Target, a DUF3888 domain-containing protein from Paenibacillus lycopersici: MLLLLLLPHMEHELAKGYADVLKSPPMLYPYYVDVVNTERLNGFRGFSLRIVLDAVPTVGPHIAVGEDKFTFDISPIADVKLVRYEHVKGPDPSSFPPNYKDLLK

Starting design, a 71-residue minibinder: SDSYYNLKMASFMILLNSFRKNGGSASLRREMRRARREMKRMMAKIAEEGDEELLEDVQEIMREMEKLLNQ

A model of the two together, with the target as the first chain:
């Protein structure tokens, strides 16, 4: 359930972030997404939760292409908001199987 | 711990968002009612632990859930 709403936002950012290095946008599998931090925020307009996610996007047969972090704010009444996107690393061409290197630009 | 409760609250809030966007289908209403039962159990445990701020946050989620279920 948590990832049902978040994955489309995350995949949208990844398509943009990897556009110059991959021939097609990478995919996120739920197993490759970790929640690495949560923080409760209480302000004038009530409660929200800040969540930091660490993701390993893939191409082809689950070939890891990098590591990216996403920060979302979630509340009981408002739409989910992407607060920050950070590309941490990758892709590393030397880590690709030889018959899949043509997925790189 | 805070991580456990935070993740459960995130799951409940995502469910609320899905309910608003996709309408109150029978399956989403069943999911909402199941989440409500789980949230009531969680609130009782939080009250025993004495974390009033966390209890207020969960109560805010519960209020919104009840509002949507009564539409």

The site on the target was largely hydrophobic. It took in the helical residues Leu2, Leu5 and Leu6, a strand surface bearing Val35, Phe47, Leu49 and Ile74, and the loop from Ser75 to Val80. The target's Thr38, Arg40 and Asn42 offered polar partners. The starting design laid its first helix across this site, while its third helix met the target's Arg40, Phe47, Pro76 and Ile77.

All structures and effects described here came from a structural model, so they are plausible predictions that remain untested. Each candidate changed one binder residue in the baseline, meaning the best design up to that point.

## Candidate 1: p.Met13Ile

The change p.Met13Ile was predicted to weaken binding. In the binder's first helix, Met13 lay against the target's Phe47, Leu49, Ile74, Ser75 and Pro76. Isoleucine kept all of these except Phe47, which its shorter, branched side chain probably could not reach. A new contact between binder Ile61 and target Pro76 did not compensate, and the baseline kept methionine.

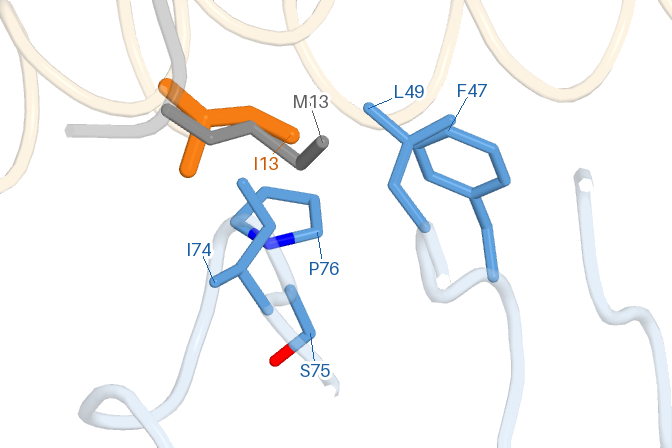
The p.Met13Ile change beside target Phe47, Leu49, Ile74 and Pro76, with the old side chain in gray, the new one in orange and target residues in blue. In every panel, a dashed line is a polar contact in that particular model; the text counts only contacts that most of the models share.

## Candidate 2: p.Asn6Trp

With p.Asn6Trp, the design scored below the baseline. Asn6, early in the first helix, had hydrogen-bonded to the target's Thr38 and rested against its Arg40 and Leu49. Tryptophan retained the latter two but lost Thr38 entirely. Although binder Ser11 and Asn17 gained contacts elsewhere, the small amide seemed better suited to this partly polar spot, and it stayed.

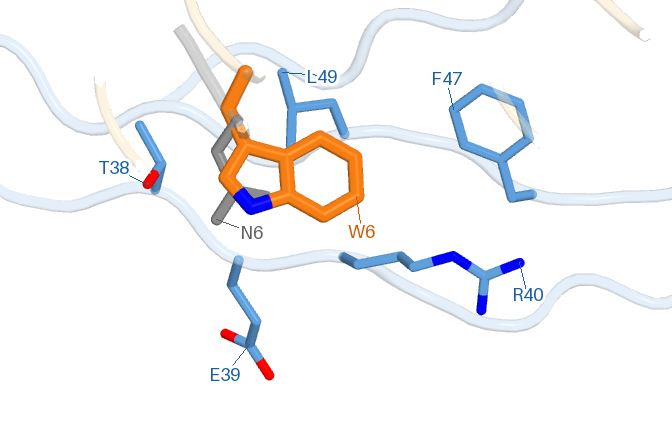
Close-up of p.Asn6Trp with target Thr38, Arg40 and Leu49.

## Candidate 3: p.Leu7Met

Predicted binding was about the same after p.Leu7Met. The binder's Leu7 touched the target's Val35, and the longer, flexible methionine reached target Leu2 as well. That extra hydrophobic contact brought no clear benefit, so the change was not carried forward.

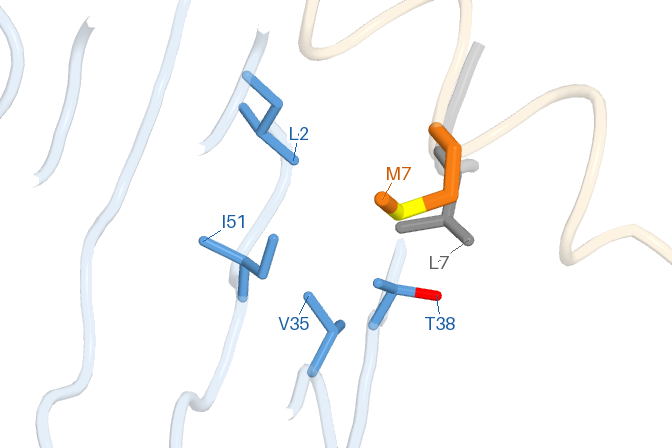
Position 7 of the binder in p.Leu7Met, near target Leu2 and Val35.

## Candidate 4: p.Met13His

The p.Met13His candidate scored far below the baseline. The model could not place this binder with confidence, leaving no reliable new contacts to compare. A polar imidazole ring was probably a poor match for the greasy surface that methionine had covered around target Phe47, Leu49 and Ile74. The change was dropped.

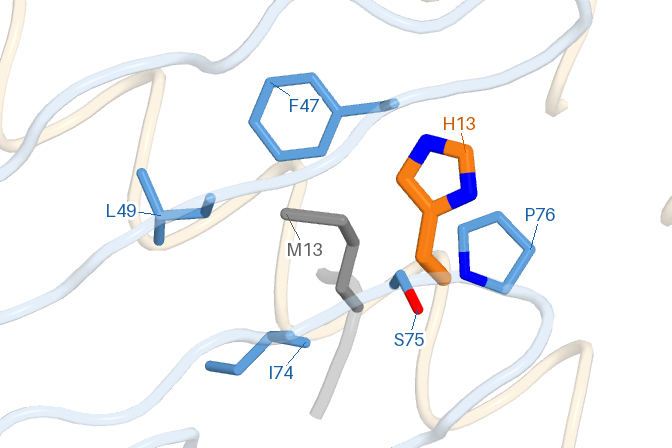
The p.Met13His change among target Phe47, Leu49, Ile74, Ser75 and Pro76.

## Candidate 5: p.Arg20Ile

The modelled interaction got weaker with p.Arg20Ile. Late in the first helix, the binder's Arg20 had donated a hydrogen bond to the backbone of target Pro76 and leaned on Ile77. The new binding arrangement was uncertain, but an isoleucine side chain cannot form that bond, which may explain the decline. Arginine was retained.

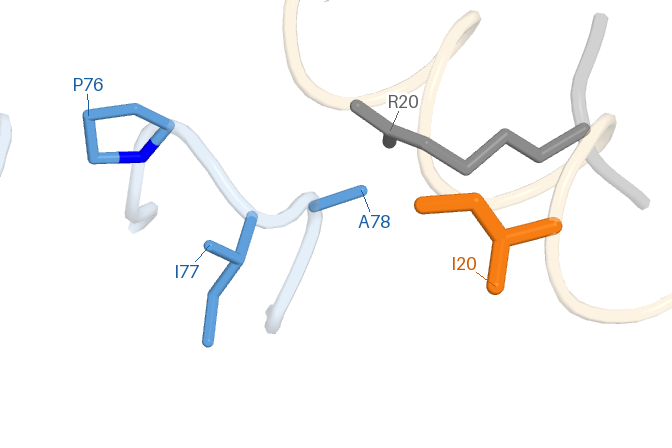
Close-up of p.Arg20Ile by target Pro76, Ile77 and Ala78.

## Candidate 6: p.Ala10Gln

The change p.Ala10Gln scored level with the baseline. The binder's Ala10 had only grazed the target, whereas glutamine pressed against target Leu2 and Leu49 and hydrogen-bonded to the backbone of Ile74. The binder also shifted, so that its Asn6, Met13 and Ile14 lost packing against target Thr38, Ser75 and Ile74, respectively. Gains and losses apparently cancelled, and alanine stayed.

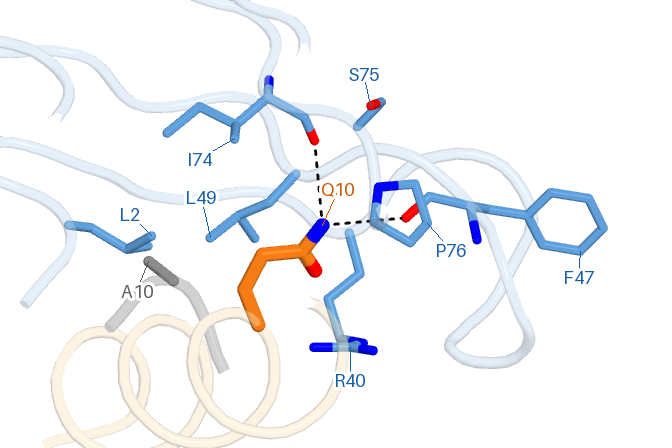
The p.Ala10Gln change with target Leu2, Leu49 and Ile74.

## Candidate 7: p.Arg20Leu

The binder carrying p.Arg20Leu was predicted to bind more weakly. As with isoleucine, the model found no dependable placement. Leucine suits a helix well, so the likelier problem was the missing reach and hydrogen bonding that arginine had offered to the backbone of target Pro76. The baseline was unchanged.

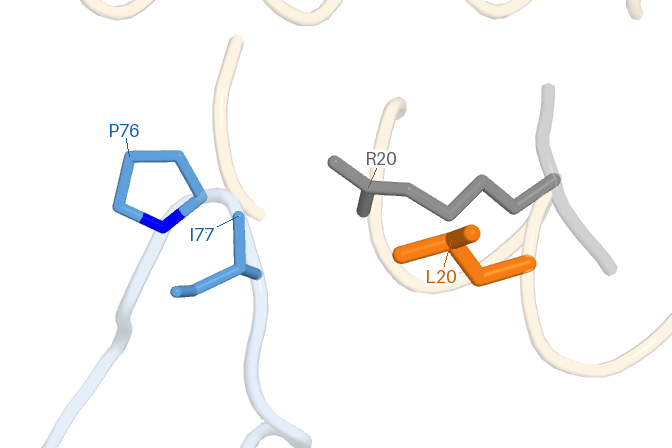
Target Pro76 and Ile77 alongside the binder's p.Arg20Leu change.

## Candidate 8: p.Met13Trp

The modelled interaction held roughly steady with p.Met13Trp. Tryptophan kept methionine's contacts with target Phe47 and Pro76 but gave up Leu49, Ile74 and Ser75. Elsewhere in the binder, Leu7 and Ala10 gained contacts, while Leu16, Arg20 and Glu64 each lost one with the target loop.

Taken with isoleucine and histidine, this suggested that position 13 needed a mostly nonpolar side chain large enough to reach target Phe47. Tryptophan offered no advantage, so methionine remained.

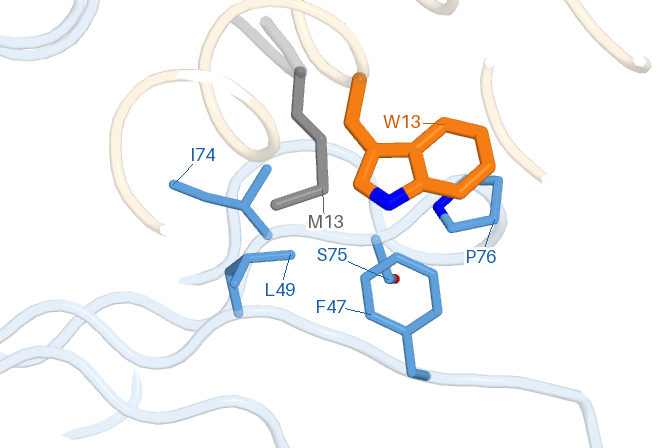
Close-up of p.Met13Trp with target Phe47, Leu49, Ile74 and Pro76.

## Candidate 9: p.Lys21Glu

The change p.Lys21Glu was predicted to destabilize the complex. Near the end of the first helix, binder Lys21 had just brushed the target's Leu5 and Asp79, and glutamate made no lasting contact. Binder Asn6 and Leu7 gained interactions, but Met13, Ile14 and Leu16 lost some along target residues 74 to 76. A negative charge near target Asp79 may have been repulsive. Lysine was kept.

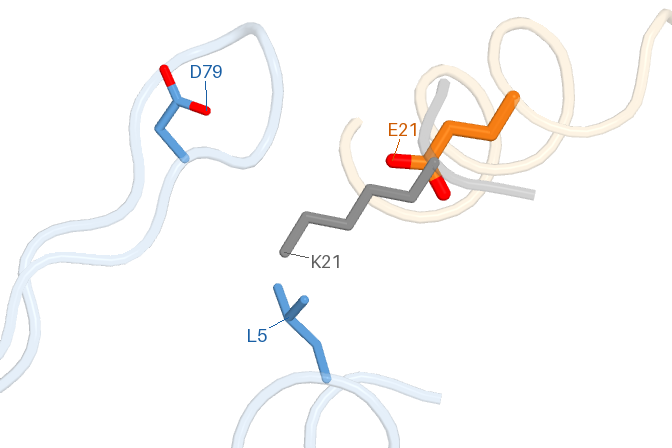
The p.Lys21Glu change near target Leu5 and Asp79.

## Candidate 10: p.Ile61Ser

Predicted binding was weaker for p.Ile61Ser. From the binder's third helix, Ile61 had packed against target Phe47, and with serine the position of the binder became uncertain. A small polar residue probably left that aromatic ring less well covered and may also have loosened the binder's own helix packing. The change was not adopted.

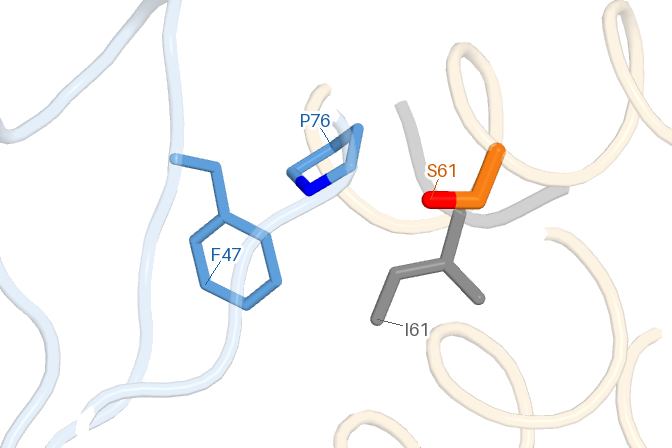
Close-up of p.Ile61Ser with target Phe47 and Pro76.

## Candidate 11: p.Ile14Leu

The p.Ile14Leu candidate scored above the baseline. Midway along the first helix, binder Ile14 had contacted target Leu5, Leu6 and Ile74. Leucine kept those and added Leu2 and Val80, although binder Met13 lost touch with target Leu49. Leucine branches farther from the backbone, which plausibly fitted this hydrophobic cluster better, and it is also more favorable in a helix. This design became the baseline.

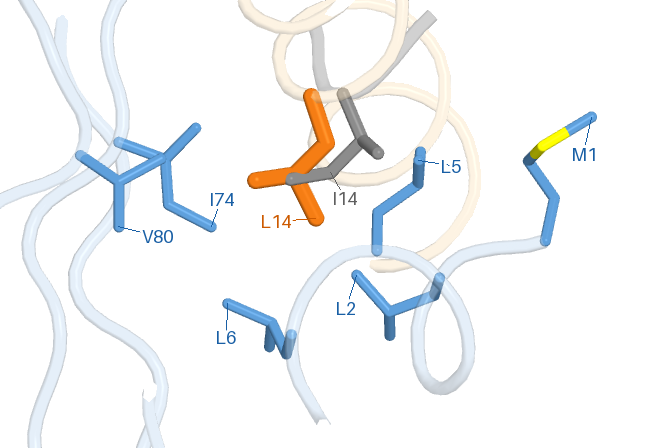
The p.Ile14Leu change among target Leu2, Leu5, Leu6, Ile74 and Val80.

## Candidate 12: p.Arg20Gly

The modelled interaction got much weaker with p.Arg20Gly. Glycine lost both the hydrogen bond to the backbone of target Pro76 and the packing on Ile77, and binder Leu16 also came away from Pro76. New contacts from binder Asn17 to target Ala78 and from binder Ile61 to target Pro76 did not make up for this.

All three replacements for Arg20 lacked its hydrogen-bonding group, and glycine may additionally have made the helix floppier. Arginine stayed.

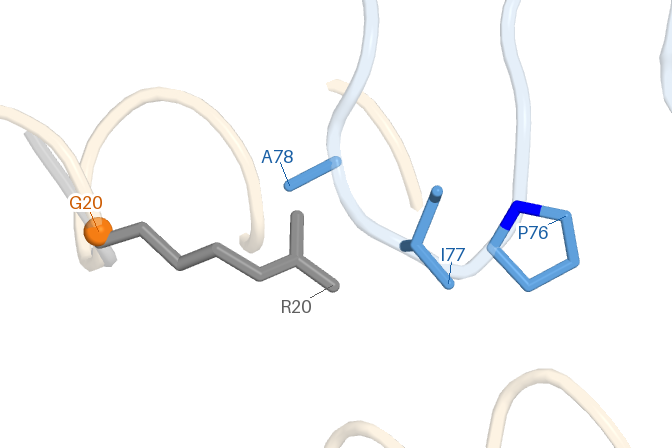
Target Pro76, Ile77 and Ala78 beside the binder's p.Arg20Gly change.

## Candidate 13: p.Leu7Arg

With p.Leu7Arg, the design was predicted to bind more tightly. Arginine preserved leucine's contact with target Val35 and added Leu2, presumably using the nonpolar stretch of its side chain. Binder Arg20 gained a hydrogen bond to the backbone of target Ile77, while binder Leu14 lost target Leu2.

Methionine had reached the same two target residues without benefit in an earlier baseline, so the contacts at position 7 did not explain the gain on their own. The change joined Leu14 in the baseline.

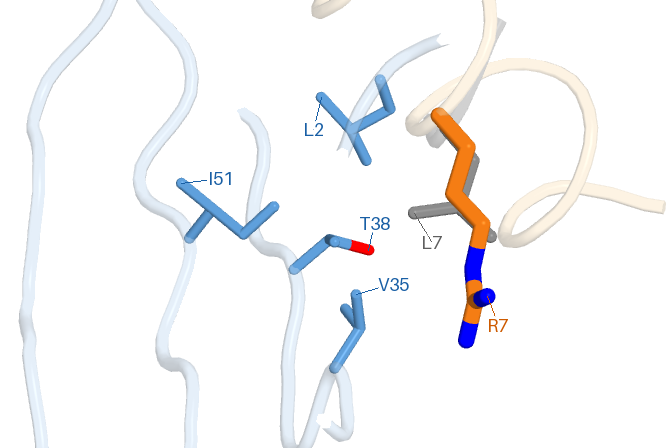
Close-up of p.Leu7Arg with target Leu2, Val35 and Thr38.

## Candidate 14: p.Asp57Asn

The change p.Asp57Asn was predicted to stabilize the complex. In the baseline's third helix, Asp57 formed a salt bridge with target Arg40, hydrogen-bonded to Asn42 and touched Phe47. Asparagine gave up the salt bridge but kept the rest. Meanwhile, binder Asn6 gained a hydrogen bond to target Arg40, and binder Glu53 met target Asn42.

A neutral amide may have been easier to bury beside the phenylalanine ring, with target Arg40 finding another partner. The change was carried forward.

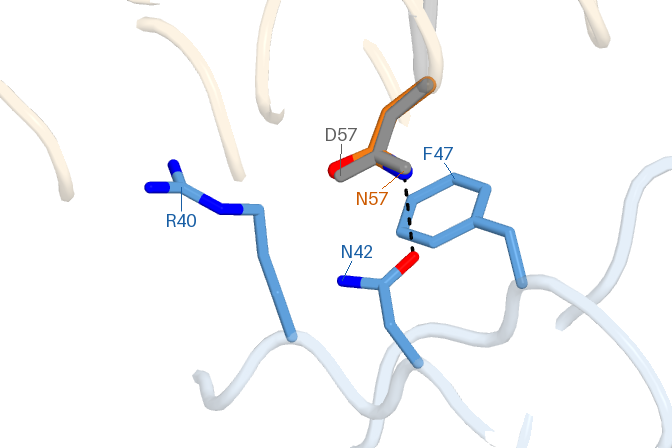
The p.Asp57Asn change with target Arg40, Asn42 and Phe47.

## Candidate 15: p.Leu16Ile

The p.Leu16Ile candidate scored about the same as the baseline. In the first helix, binder Leu16 had rested on target Pro76, which isoleucine only skimmed. This contact seemed to matter little, perhaps because other binder residues also covered the proline. Leucine was left in place.

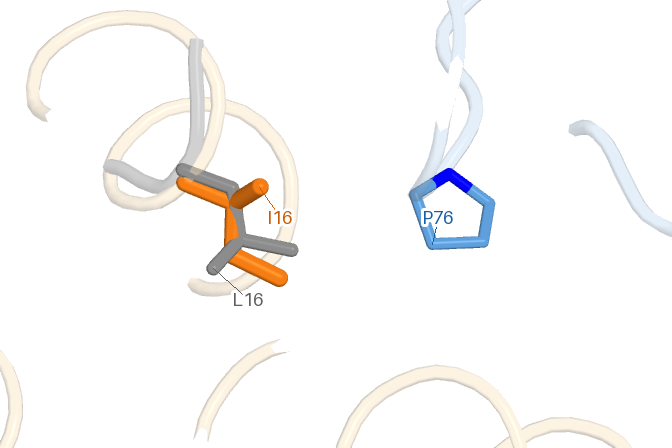
Close-up of p.Leu16Ile next to target Pro76.

## Candidate 16: p.Asn17Tyr

Predicted binding became weaker with p.Asn17Tyr. Binder Asn17 touched target Val80 in this baseline, and tyrosine kept that contact while adding packing and a hydrogen bond with target His9.

The rest of the first helix traded contacts, however. Binder Arg7, Met13 and Leu14 each gained one, but Arg7 and Ser11 lost interactions with target Leu2, and Leu14 lost target Leu5. The bulky ring may have disturbed the fit against the target's helix. The change was set aside.

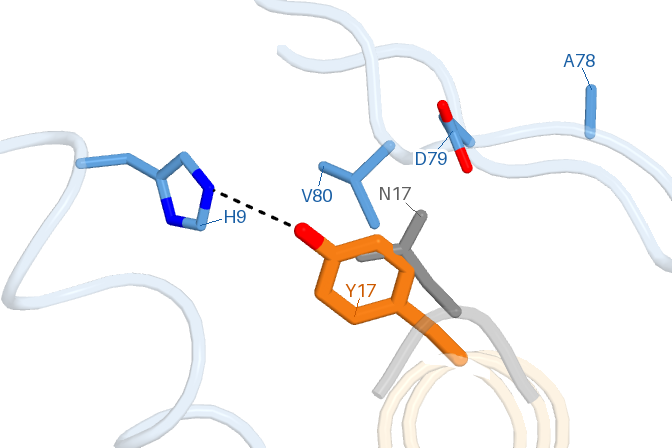
The p.Asn17Tyr change with target His9, Asp79 and Val80.

## Candidate 17: p.Ser18Ala

The change p.Ser18Ala made no appreciable difference to predicted binding. Neither serine nor alanine at this first-helix position kept up any contact with the target, which probably explained the indifference. The baseline retained serine.

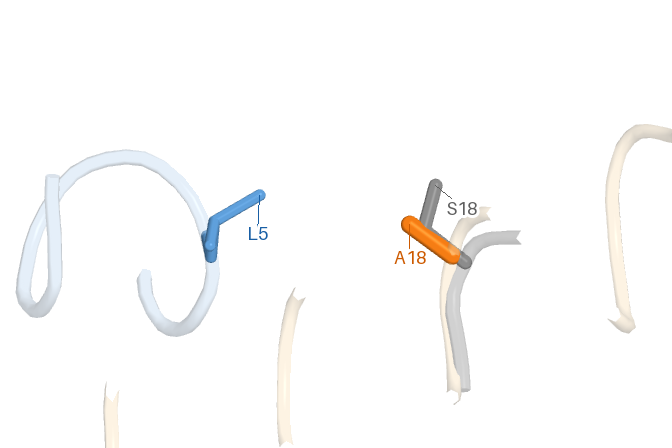
Close-up of p.Ser18Ala with target Leu5.

## Final design

The best design overall was candidate 14, carrying p.Leu7Arg/p.Ile14Leu/p.Asp57Asn. It scored far above the starting design, and its interface was predicted with confidence.

Final sequence: SDSYYNRKMASFMLLLNSFRKNGGSASLRREMRRARREMKRMMAKIAEEGDEELLENVQEIMREMEKLLNQ

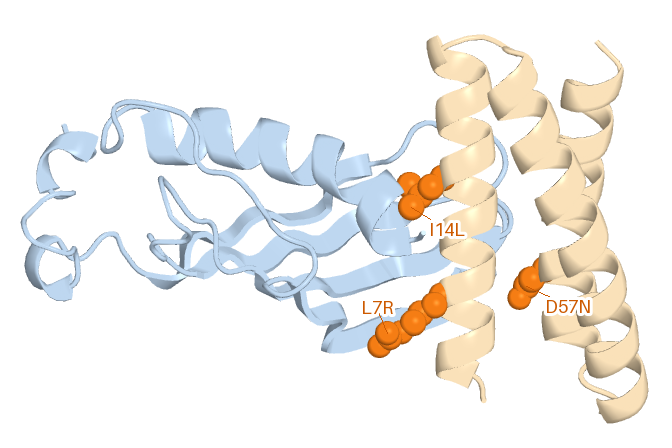
The whole final complex, with the target in pale blue, the binder in pale orange and the side chains that differ from the start as orange spheres.

## What the predictions favored

The predictions favored a hydrophobic center to the interface. Binder position 13 needed a large nonpolar side chain, methionine or tryptophan, spanning target Phe47 and Pro76. Leucine at position 14 suited the target's Leu5, Leu6 and Ile74, and isoleucine at position 61 helped cover its Phe47.

Around that center, the model preferred polar side chains. Binder Asn6 bonded to target Thr38 and Arg40, binder Asn57 to target Asn42, and binder Arg20 to the backbone of target Pro76. Arginine was also favored at position 7, over target Leu2 and Val35. In the final model, salt bridges joined binder Lys21 to target Asp79 and binder Asp2 to target Arg40. Binder positions 10, 16 and 18 tolerated the changes tried.

The predictions argued against isoleucine or histidine at binder position 13, a small polar residue at 61, an acid at 21, bulky aromatics at 6 or 17, and above all among the replacements for Arg20, glycine, though isoleucine and leucine were disfavored there too.